How does a small protein grip a sheet on which greasy side chains and tyrosines lie among charged residues and polar loops? It has to cover the nonpolar patches while compensating any polar group that it takes away from water. That was the problem posed to a 74-residue minibinder by this site on a DUF992 domain-containing protein.

The target: MTACPYQTPALAAGLLLLAAPADAQTRVGDAQMVSVSGRCGKLVVGKRTLTDTCTGKLLNVTYPDGRTGFYFVLADGRIVTFSGMDGDNPTPDTDVVDLDKVIMTRKDTPDKPDVLSATGTCRFGNPMQGPMTVSCEGRLSSGGAFSATFTTDGKPPT

The starting binder: MLVKKIEAESYEEAKKKTIELAEKYGYIEYMKWKKEKNTLYLATKKLLFFATMRLNPKTGLIEVEVIIIPRLNQ

Modelled complex:
Amino acid sequence: MTACPYQTPALAAGLLLLAAPADAQTRVGDAQMVSVSGRCGKLVVGKRTLTDTCTGKLLNVTYPDGRTGFYFVLADGRIVTFSGMDGDNPTPDTDVVDLDKVIMTRKDTPDKPDVLSATGTCRFGNPMQGPMTVSCEGRLSSGGAFSATFTTDGKPPT
Amino acid sequence: MLVKKIEAESYEEAKKKTIELAEKYGYIEYMKWKKEKNTLYLATKKLLFFATMRLNPKTGLIEVEVIIIPRLNQ
């Protein structure tokens, strides 16, 4: 095509690669952070049922090596974190994190959390495509089960 | 407390108070202000901080909500 001196808008759009909007994710050092709003449907870790204290805020952090965490924020400011490695996607609409830790922050010492060895998964959809649910489940090495759900309200992540 | 509330008379004061809070936990290795979200992001060796700031129209003060979370890749 002789007369297209323009580099084509399609190539510019392709360079964005349909990545999530820049303001939907924030890089802090090597961490990529996303915050979503919604409703915590369940949060149970071993014998502790924390569902009633779980709030409408969830954080997701990913690292270059595939480390990924889902942070359930509690009303008293504590945080329960499901941490693992980014796994294979079983379908185009579902992502998986293979969990190896549940991290329980203490009320007054955020730099000294309880790190619990675990096996399990988190499954989640695309938060940019309306409401979706993050579901985490598995077992603690100490012998308890854990289970958590958070359903986004469909607002764009921040 | 992993969620901290801070009040300030300006965004500059809010950022300063947030930095002082983070410095209680160690040297700040990374800092980023995102103007479009009114959010300050900080990292120490063990922690990530994100401080969302908003003007309260009833008081005229800047309210800061600081969420403190553990870093996972250490």
């Amino acid at each position: 095509m002789t007369a297209c001196p323009y580099q084509t808008p399609a190539l510019a759009a392709g360079l964005l690669l349909l990545a999530a909007p820049a303001d939907a994710q924030t890089r802090v050092g090597d961490a990529q952070m996303v915050s979503v709003s919604g409703r915590c449907g369940k949060l149970v870790v071993g014998k502790r049922t924390l569902t009633d204290t779980c709030t409408g805020k969830l954080l997701n952090v990913t690292y270059p090596d595939g480390r990924t965490g889902f942070y359930f924020v509690l009303a008293d400011g504590r945080i329960v974190t499901f941490s693992g490695m980014d796994g294979d996607n079983p379908t185009p609409d579902t992502d998986v994190v293979d969990l190896d830790k549940v991290i329980m922050t203490r009320k007054d010492t955020p730099d000294k959390p309880d790190v619990l060895s675990a096996t399990g998964t988190c499954r989640f959809g695309n938060p940019m495509q309306g409401p979706m649910t993050v579901s985490c489940e598995g077992r603690l090495s100490s012998g308890g089960a854990f289970s958590a759900t958070f359903t986004t309200d469909g607002k764009p992540p921040t | 407390m992993l969620v901290k509330k801070i009040e300030a008379e300006s965004y500059e004061e809010a950022k300063k108070k947030t930095i002082e809070l983070a410095e209680k936990y160690g040297y700040i290795e990374y800092m980023k202000w995102k103007k479009e979200k009114n959010t300050l992001y900080l990292a120490t060796k063990k922690l990530l901080f994100f401080a969302t700031m908003r003007l309260n129209p009833k008081t005229g003060l800047i309210e800061v909500e600081v969420i403190i979370i553990p870093r996972l890749n250490q």

All structures and outcomes here were predicted by computer, not measured, so real binding may differ. Each variant carried a few swaps made on the parent, meaning the best binder so far.

## Variant 1

With p.Ile68Tyr and p.Leu72Lys, the binder ranked far lower than the starting design. Its Ile68 had rested on target Pro110, while Leu72 had nestled among target Tyr63, Arg67, Tyr71, Thr81 and Ser83. The variant could not be placed reliably on the target, so there were no new contacts to interpret.

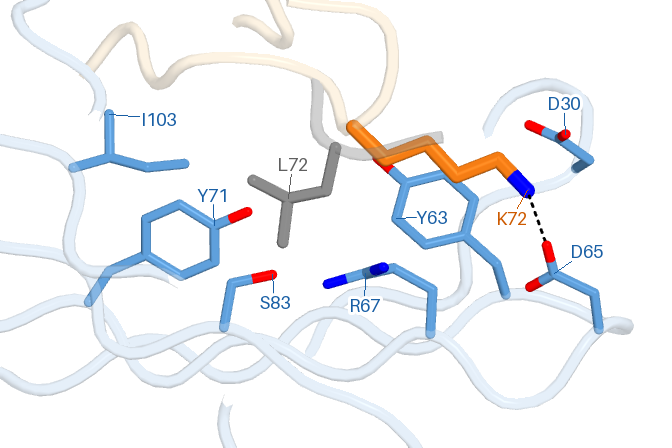
The p.Leu72Lys swap, old side chain in gray and new in orange, with target residues including Tyr63, Arg67 and Tyr71 in blue. Here and below, any dashes link polar atoms that lie close in one sampled model; a bond that most other predictions lack is treated as absent in the text.

## Variant 2

Pairing p.Leu42Asn with p.Ile69Tyr sharply decreased predicted affinity. Binder Leu42 had only grazed target Val28, whereas Ile69 had lain against target Leu59, Tyr71 and Ile79. Again no dependable complex emerged. Tyrosine may have crowded that patch, or asparagine may have unsettled the binder's third strand.

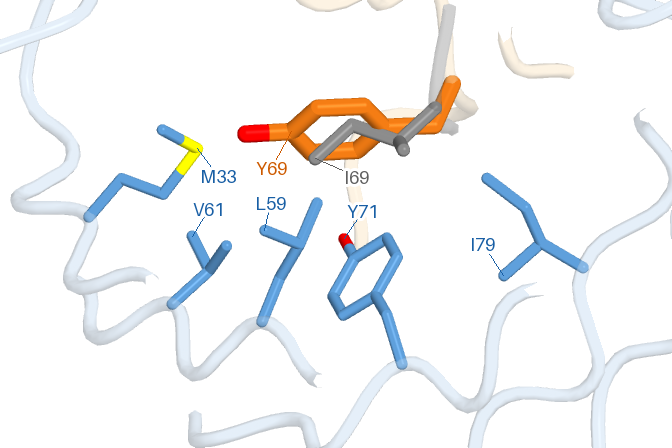
The p.Ile69Tyr swap beside target Leu59, Tyr71 and Ile79.

## Variant 3

At the binder's N-terminus, p.Met1Gly and p.Leu2Gly greatly improved predicted binding. Met1 had made only glancing contact, and Leu2 had leaned on target Gly77, Arg78, Ile79, Thr105 and Pro110. Now Gly1 formed a backbone-to-backbone hydrogen bond with target Lys107, as Gly2 and Val3 did with target Gly77. Shedding the side chains probably let the main chains approach. This variant became the parent.

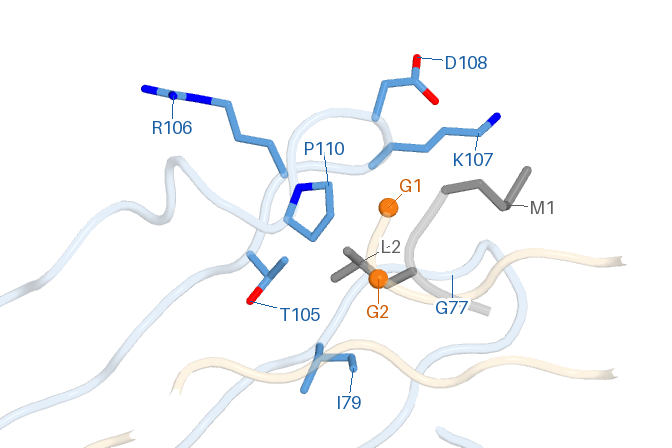
The p.Met1Gly and p.Leu2Gly swaps near target Gly77 and Lys107.

## Variant 4

The combination of p.Tyr41Asp and p.Ile67Glu ranked far worse than its parent. Binder Tyr41 had covered target Thr26, Val28 and Met33, but aspartate reached only Val28. Glu67 gained a salt bridge to target Lys57 while losing isoleucine's contact with target Leu59. One ion pair apparently could not repay the lost nonpolar packing.

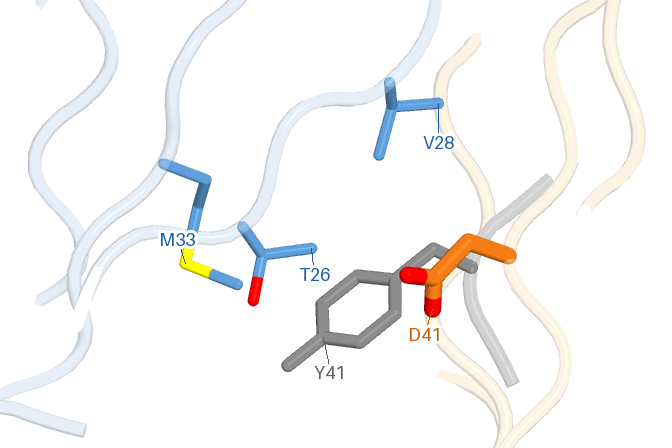
The p.Tyr41Asp swap facing target Thr26, Val28 and Met33.

## Variant 5

Together, p.Glu65Leu and p.Pro70Ala were predicted to be neutral, and the parent stayed. Binder position 65 lost its salt bridge to target Lys57. Ala70 gave up proline's packing against target Tyr71 but kept the backbone hydrogen bond to it. Neither lost contact on this fifth strand seemed essential.

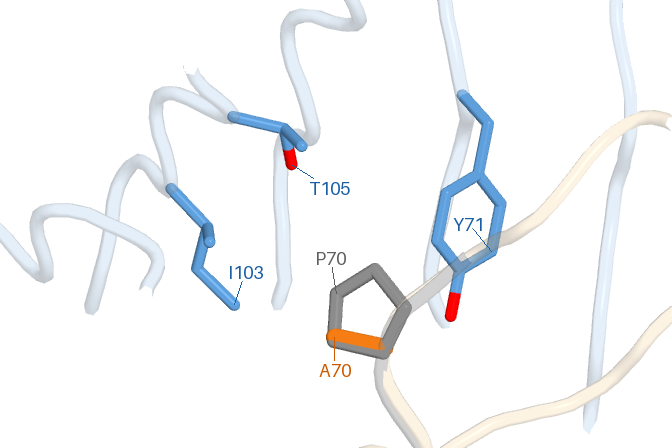
The p.Pro70Ala swap with target Tyr71, Ile103 and Thr105.

## Variant 6

Two methionines, from p.Leu47Met and p.Ile67Met, reduced predicted binding. Binder Met47 touched target Pro110 as well as Asp111, and Met67 kept isoleucine's partners, target Lys57 and Leu59. The contacts did not explain the decline.

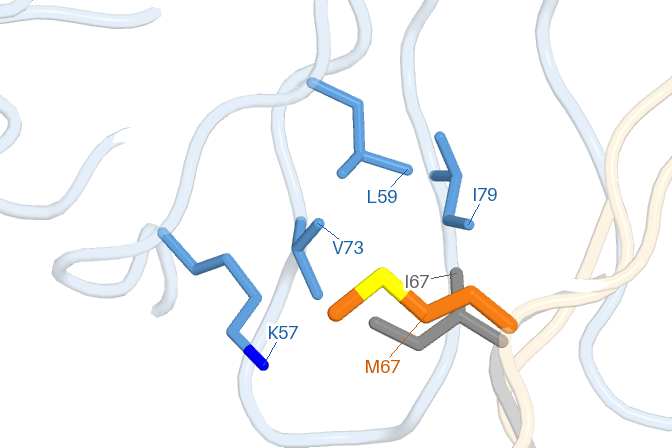
The p.Ile67Met swap near target Lys57 and Leu59.

## Variant 7

Predicted affinity increased with p.Phe50Arg and p.Pro57Glu, and both were carried forward. On the binder's fourth strand, Phe50 had contacted target Met33, Ser35 and Leu59. Arginine stayed against Met33 and hydrogen-bonded to target Thr158, as suits a hydrocarbon stem with a polar tip. Binder position 57 made no lasting contact either way, although an indirect contribution remained possible.

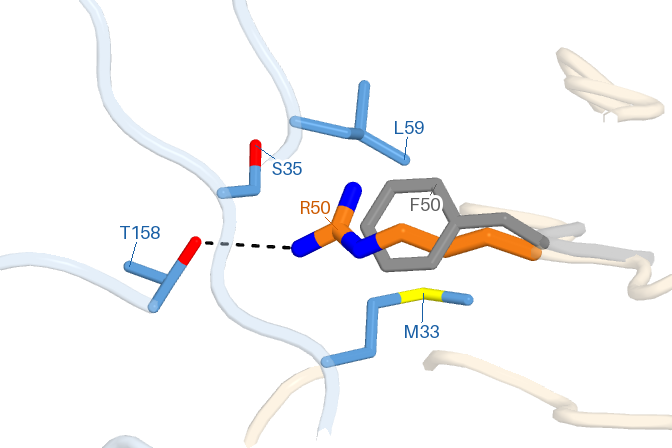
The p.Phe50Arg swap among target Met33, Ser35, Leu59 and Thr158.

## Variant 8

After p.Val3Glu and p.Asn73Ser, predicted binding was essentially unchanged, and neither was kept. Binder Glu3 retained the backbone bond to target Gly77 and added a salt bridge to target Lys57. Position 73 moved its hydrogen bond from target Asp30 to Asp65, and binder Arg71 lost its salt bridge to Asp30. Gains and losses may have cancelled.

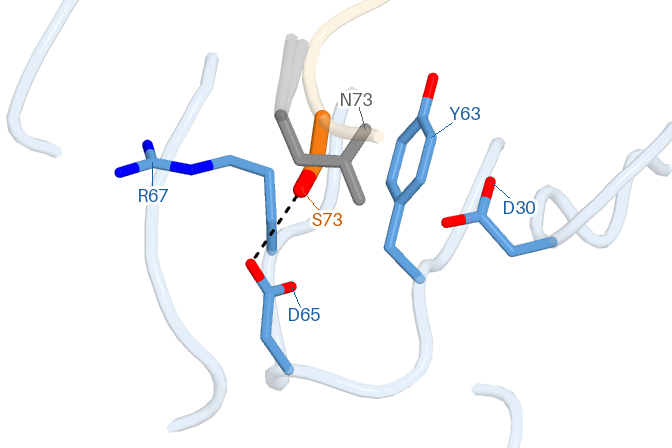
The p.Asn73Ser swap with target Asp30, Tyr63, Asp65 and Arg67.

## Variant 9

The glutamine pair p.Leu47Gln and p.Leu72Gln was predicted to be strongly deleterious. Binder Leu47 had rested on target Pro110 and Asp111, whereas glutamine merely brushed Asp111. Gln72 replaced packing against target Tyr71 and Ser83 with hydrogen bonds, and the binder's glycines lost their bonds to target Lys107 and Gly77. The new bonds perhaps failed to cover the cost of stripping water from an amide.

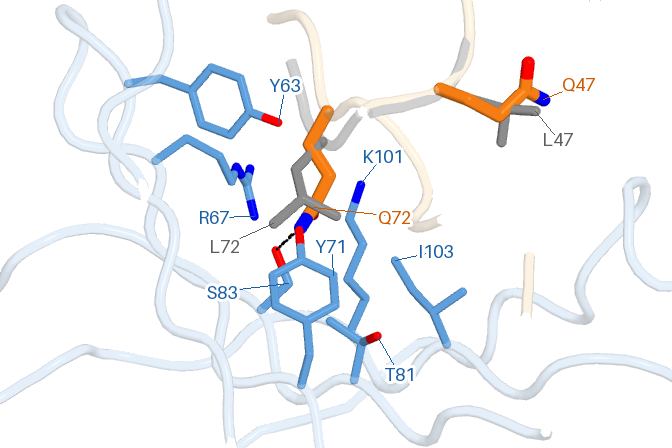
The p.Leu72Gln and p.Leu47Gln swaps, with target Tyr63, Tyr71 and Ser83.

## Variant 10

A triple swap, p.Tyr41Asn, p.Ile69Phe and p.Pro70Met, ranked lower. Binder Asn41 kept tyrosine's partners, Phe69 added target Met33 and Leu59, and the Met70 side chain shifted from target Tyr71 to Asp111 and Pro113. Meanwhile binder Tyr30 let go of target Arg27, and Arg50 left target Met33. Reaching more residues evidently did not ensure a better fit.

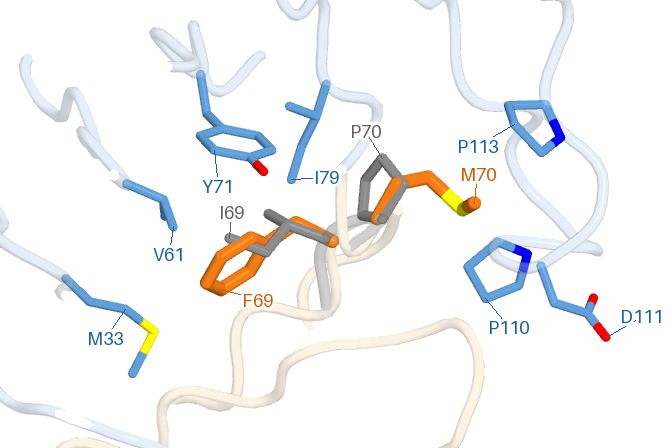
The p.Pro70Met and p.Ile69Phe swaps near target Met33, Tyr71, Asp111 and Pro113.

## Variant 11

Predicted affinity decreased with p.Tyr30Leu, p.Arg71Tyr and p.Leu72Glu. Binder Leu30 kept target Val28 but lost Arg27 and Gly29. Position 71 traded its salt bridge with target Asp30 for a hydrogen bond to that residue's backbone and contact with target Tyr63. Glu72 paired with target Lys101 but left target Tyr71. Any of these losses could have mattered.

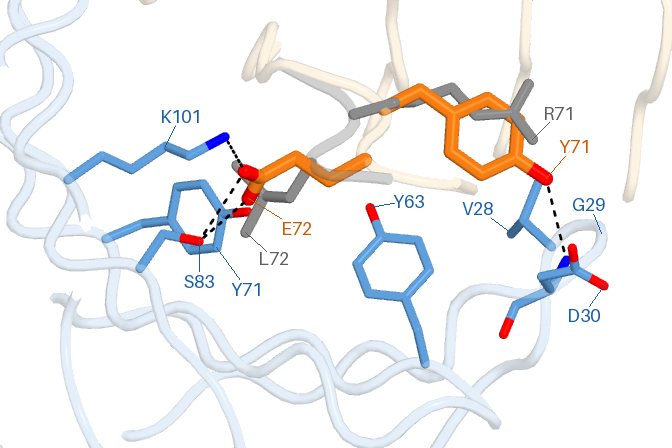
The p.Leu72Glu and p.Arg71Tyr swaps with target Asp30, Tyr63, Tyr71 and Lys101.

## Variant 12

The variant bearing p.Leu47Val and p.Leu72Tyr ranked worse. Binder Val47 preserved leucine's contacts. Tyr72 hydrogen-bonded to target Arg67 and Lys101 but no longer lay against target Tyr71 and Ser83, and neighbouring Asn73 lost target Asp30 and Tyr63. The larger ring may have displaced the binder's tail.

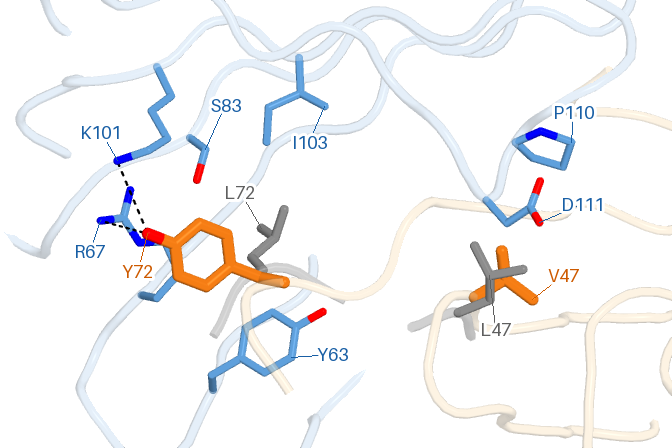
The p.Leu72Tyr and p.Leu47Val swaps with target Arg67, Lys101, Pro110 and Asp111.

## Variant 13

Introducing p.Thr39Ile and p.Glu63Asp left the ranking about level, so the parent remained. Neither binder position engaged the target steadily before or after, consistent with that result.

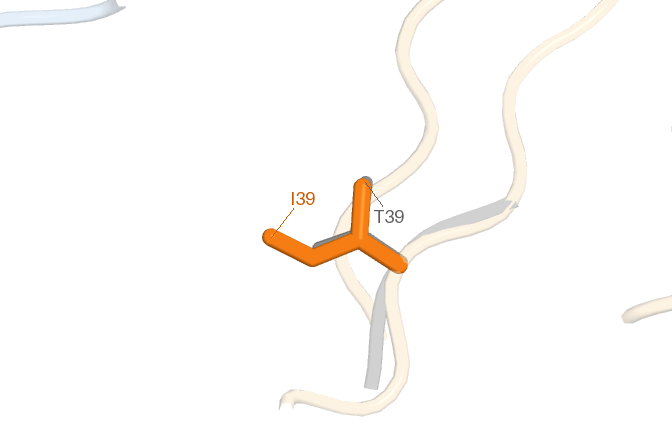
The p.Thr39Ile swap, with no target residue near enough to draw.

## Variant 14

With p.Lys4Arg, p.Lys32Ser and p.Lys37Asn, the design ranked higher and became the parent. Direct contacts offered little explanation: binder Arg4 newly skimmed target Asp108 and Pro110, Ser32 had no stable partner, and Asn37 kept only a faint touch on target Thr158. The benefit may have been indirect, since binder Lys34 gained a hydrogen bond to target Thr26 and Ile69 regained target Leu59.

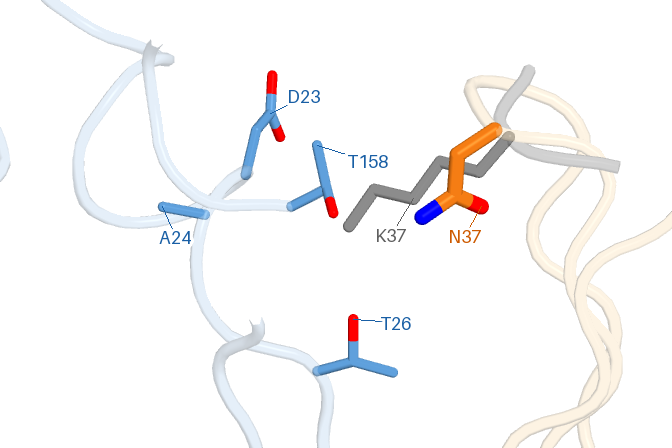
The p.Lys37Asn swap near target Asp23, Ala24, Thr26 and Thr158.

## Variant 15

The set p.Lys34Leu, p.Asn37Asp and p.Arg71Gln was predicted to be neutral and was not retained. Binder Leu34 lost the hydrogen bond to target Thr26, Asp37 had no steady contact, and Gln71 exchanged the salt bridge to target Asp30 for a hydrogen bond to target Tyr63. These polar links appeared dispensable.

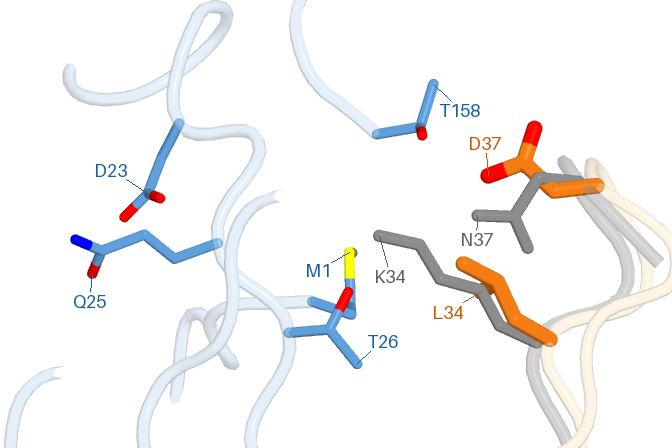
The p.Lys34Leu and p.Asn37Asp swaps with target Gln25, Thr26 and Thr158.

## Variant 16

Predicted binding was reduced by p.Leu47Lys with p.Leu72Met. Despite their opposite charges, binder Lys47 scarcely met target Asp111, where leucine had packed. Met72 held target Tyr63 and Arg67 but lost Tyr71, Thr81 and Ser83, suggesting that shape mattered there as well as greasiness.

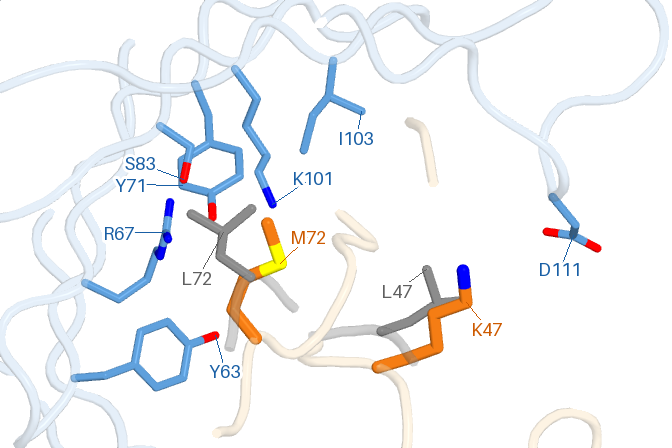
The p.Leu72Met and p.Leu47Lys swaps with target Tyr63, Tyr71, Ser83 and Asp111.

## Variant 17

Combining p.Gly1Asp and p.Arg50Met left predicted affinity about the same, and the parent stood. Binder Asp1 lost the backbone bond to target Lys107 and sat near the like charge of target Asp108. Met50 gave up the hydrogen bond to target Thr158 but reached target Leu59, which may have compensated.

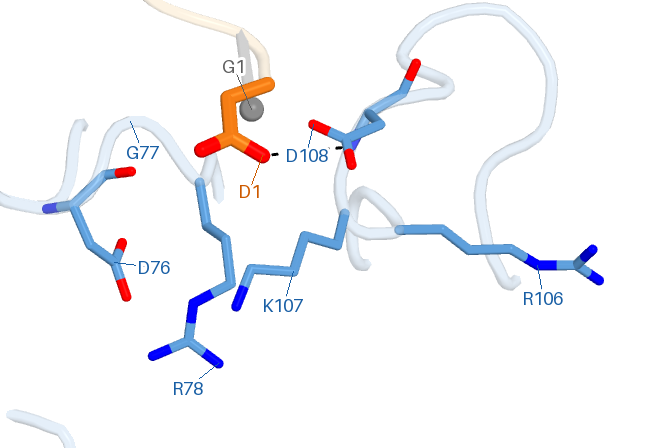
The p.Gly1Asp swap beside target Gly77, Lys107 and Asp108.

## Variant 18

The pair p.Lys34Leu and p.Leu72Val ranked lower. Binder Leu34 exchanged the bond to target Thr26 for contact with target Gln25. The shorter Val72 touched target Ile103 but lost Tyr71, Thr81 and Ser83. Because p.Lys34Leu had also appeared in a neutral variant, valine was the likelier cause.

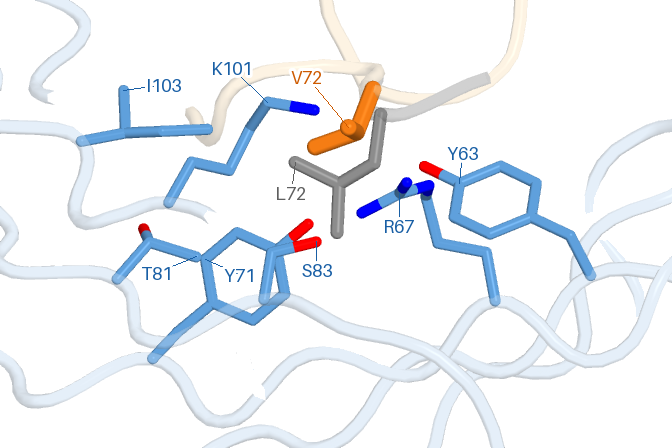
The p.Leu72Val swap among target Tyr63, Tyr71, Thr81, Ser83 and Ile103.

## What the predictions favored

The best design was variant 14, which ranked far higher than the start. It carried p.Met1Gly, p.Leu2Gly, p.Lys4Arg, p.Lys32Ser, p.Lys37Asn, p.Phe50Arg and p.Pro57Glu.

Its sequence: GGVRKIEAESYEEAKKKTIELAEKYGYIEYMSWKKENNTLYLATKKLLFRATMRLNEKTGLIEVEVIIIPRLNQ

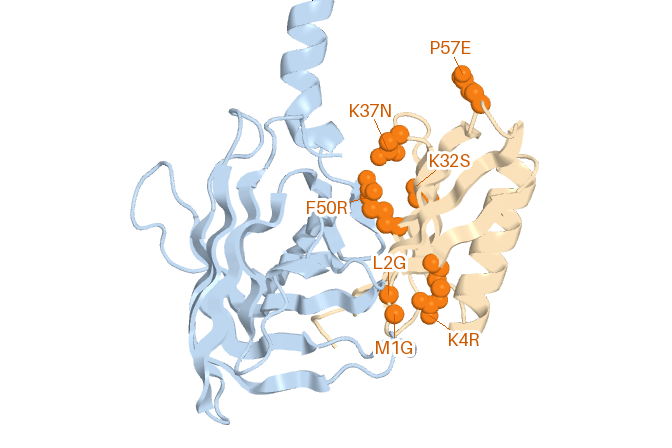
The final complex, with the target pale blue, the binder pale orange and side chains that differ from the start as orange spheres.

Because swaps always came in groups, preferences at single positions remained inferences. The predictions favored leucine at binder position 72, fitted against target Tyr63, Arg67, Tyr71, Thr81 and Ser83; every variant replacing it ranked lower. They also favored the binder's isoleucines at 67 and 69 over target Leu59, Leu47 beside target Asp111, and the broad ring of Tyr41 across target Thr26, Val28 and Met33.

Around that core, they favored glycines at binder positions 1 and 2, with backbone bonds to target Lys107 and Gly77, and a long, flexible side chain such as arginine at 50, against target Met33. The salt bridges from binder Glu65 and Arg71 seemed negotiable. The changes to avoid, in these models, were aromatic bulk at binder positions 69 and 72, and polar or charged replacements for well-fitted core residues, even when they offered a new hydrogen bond or salt bridge.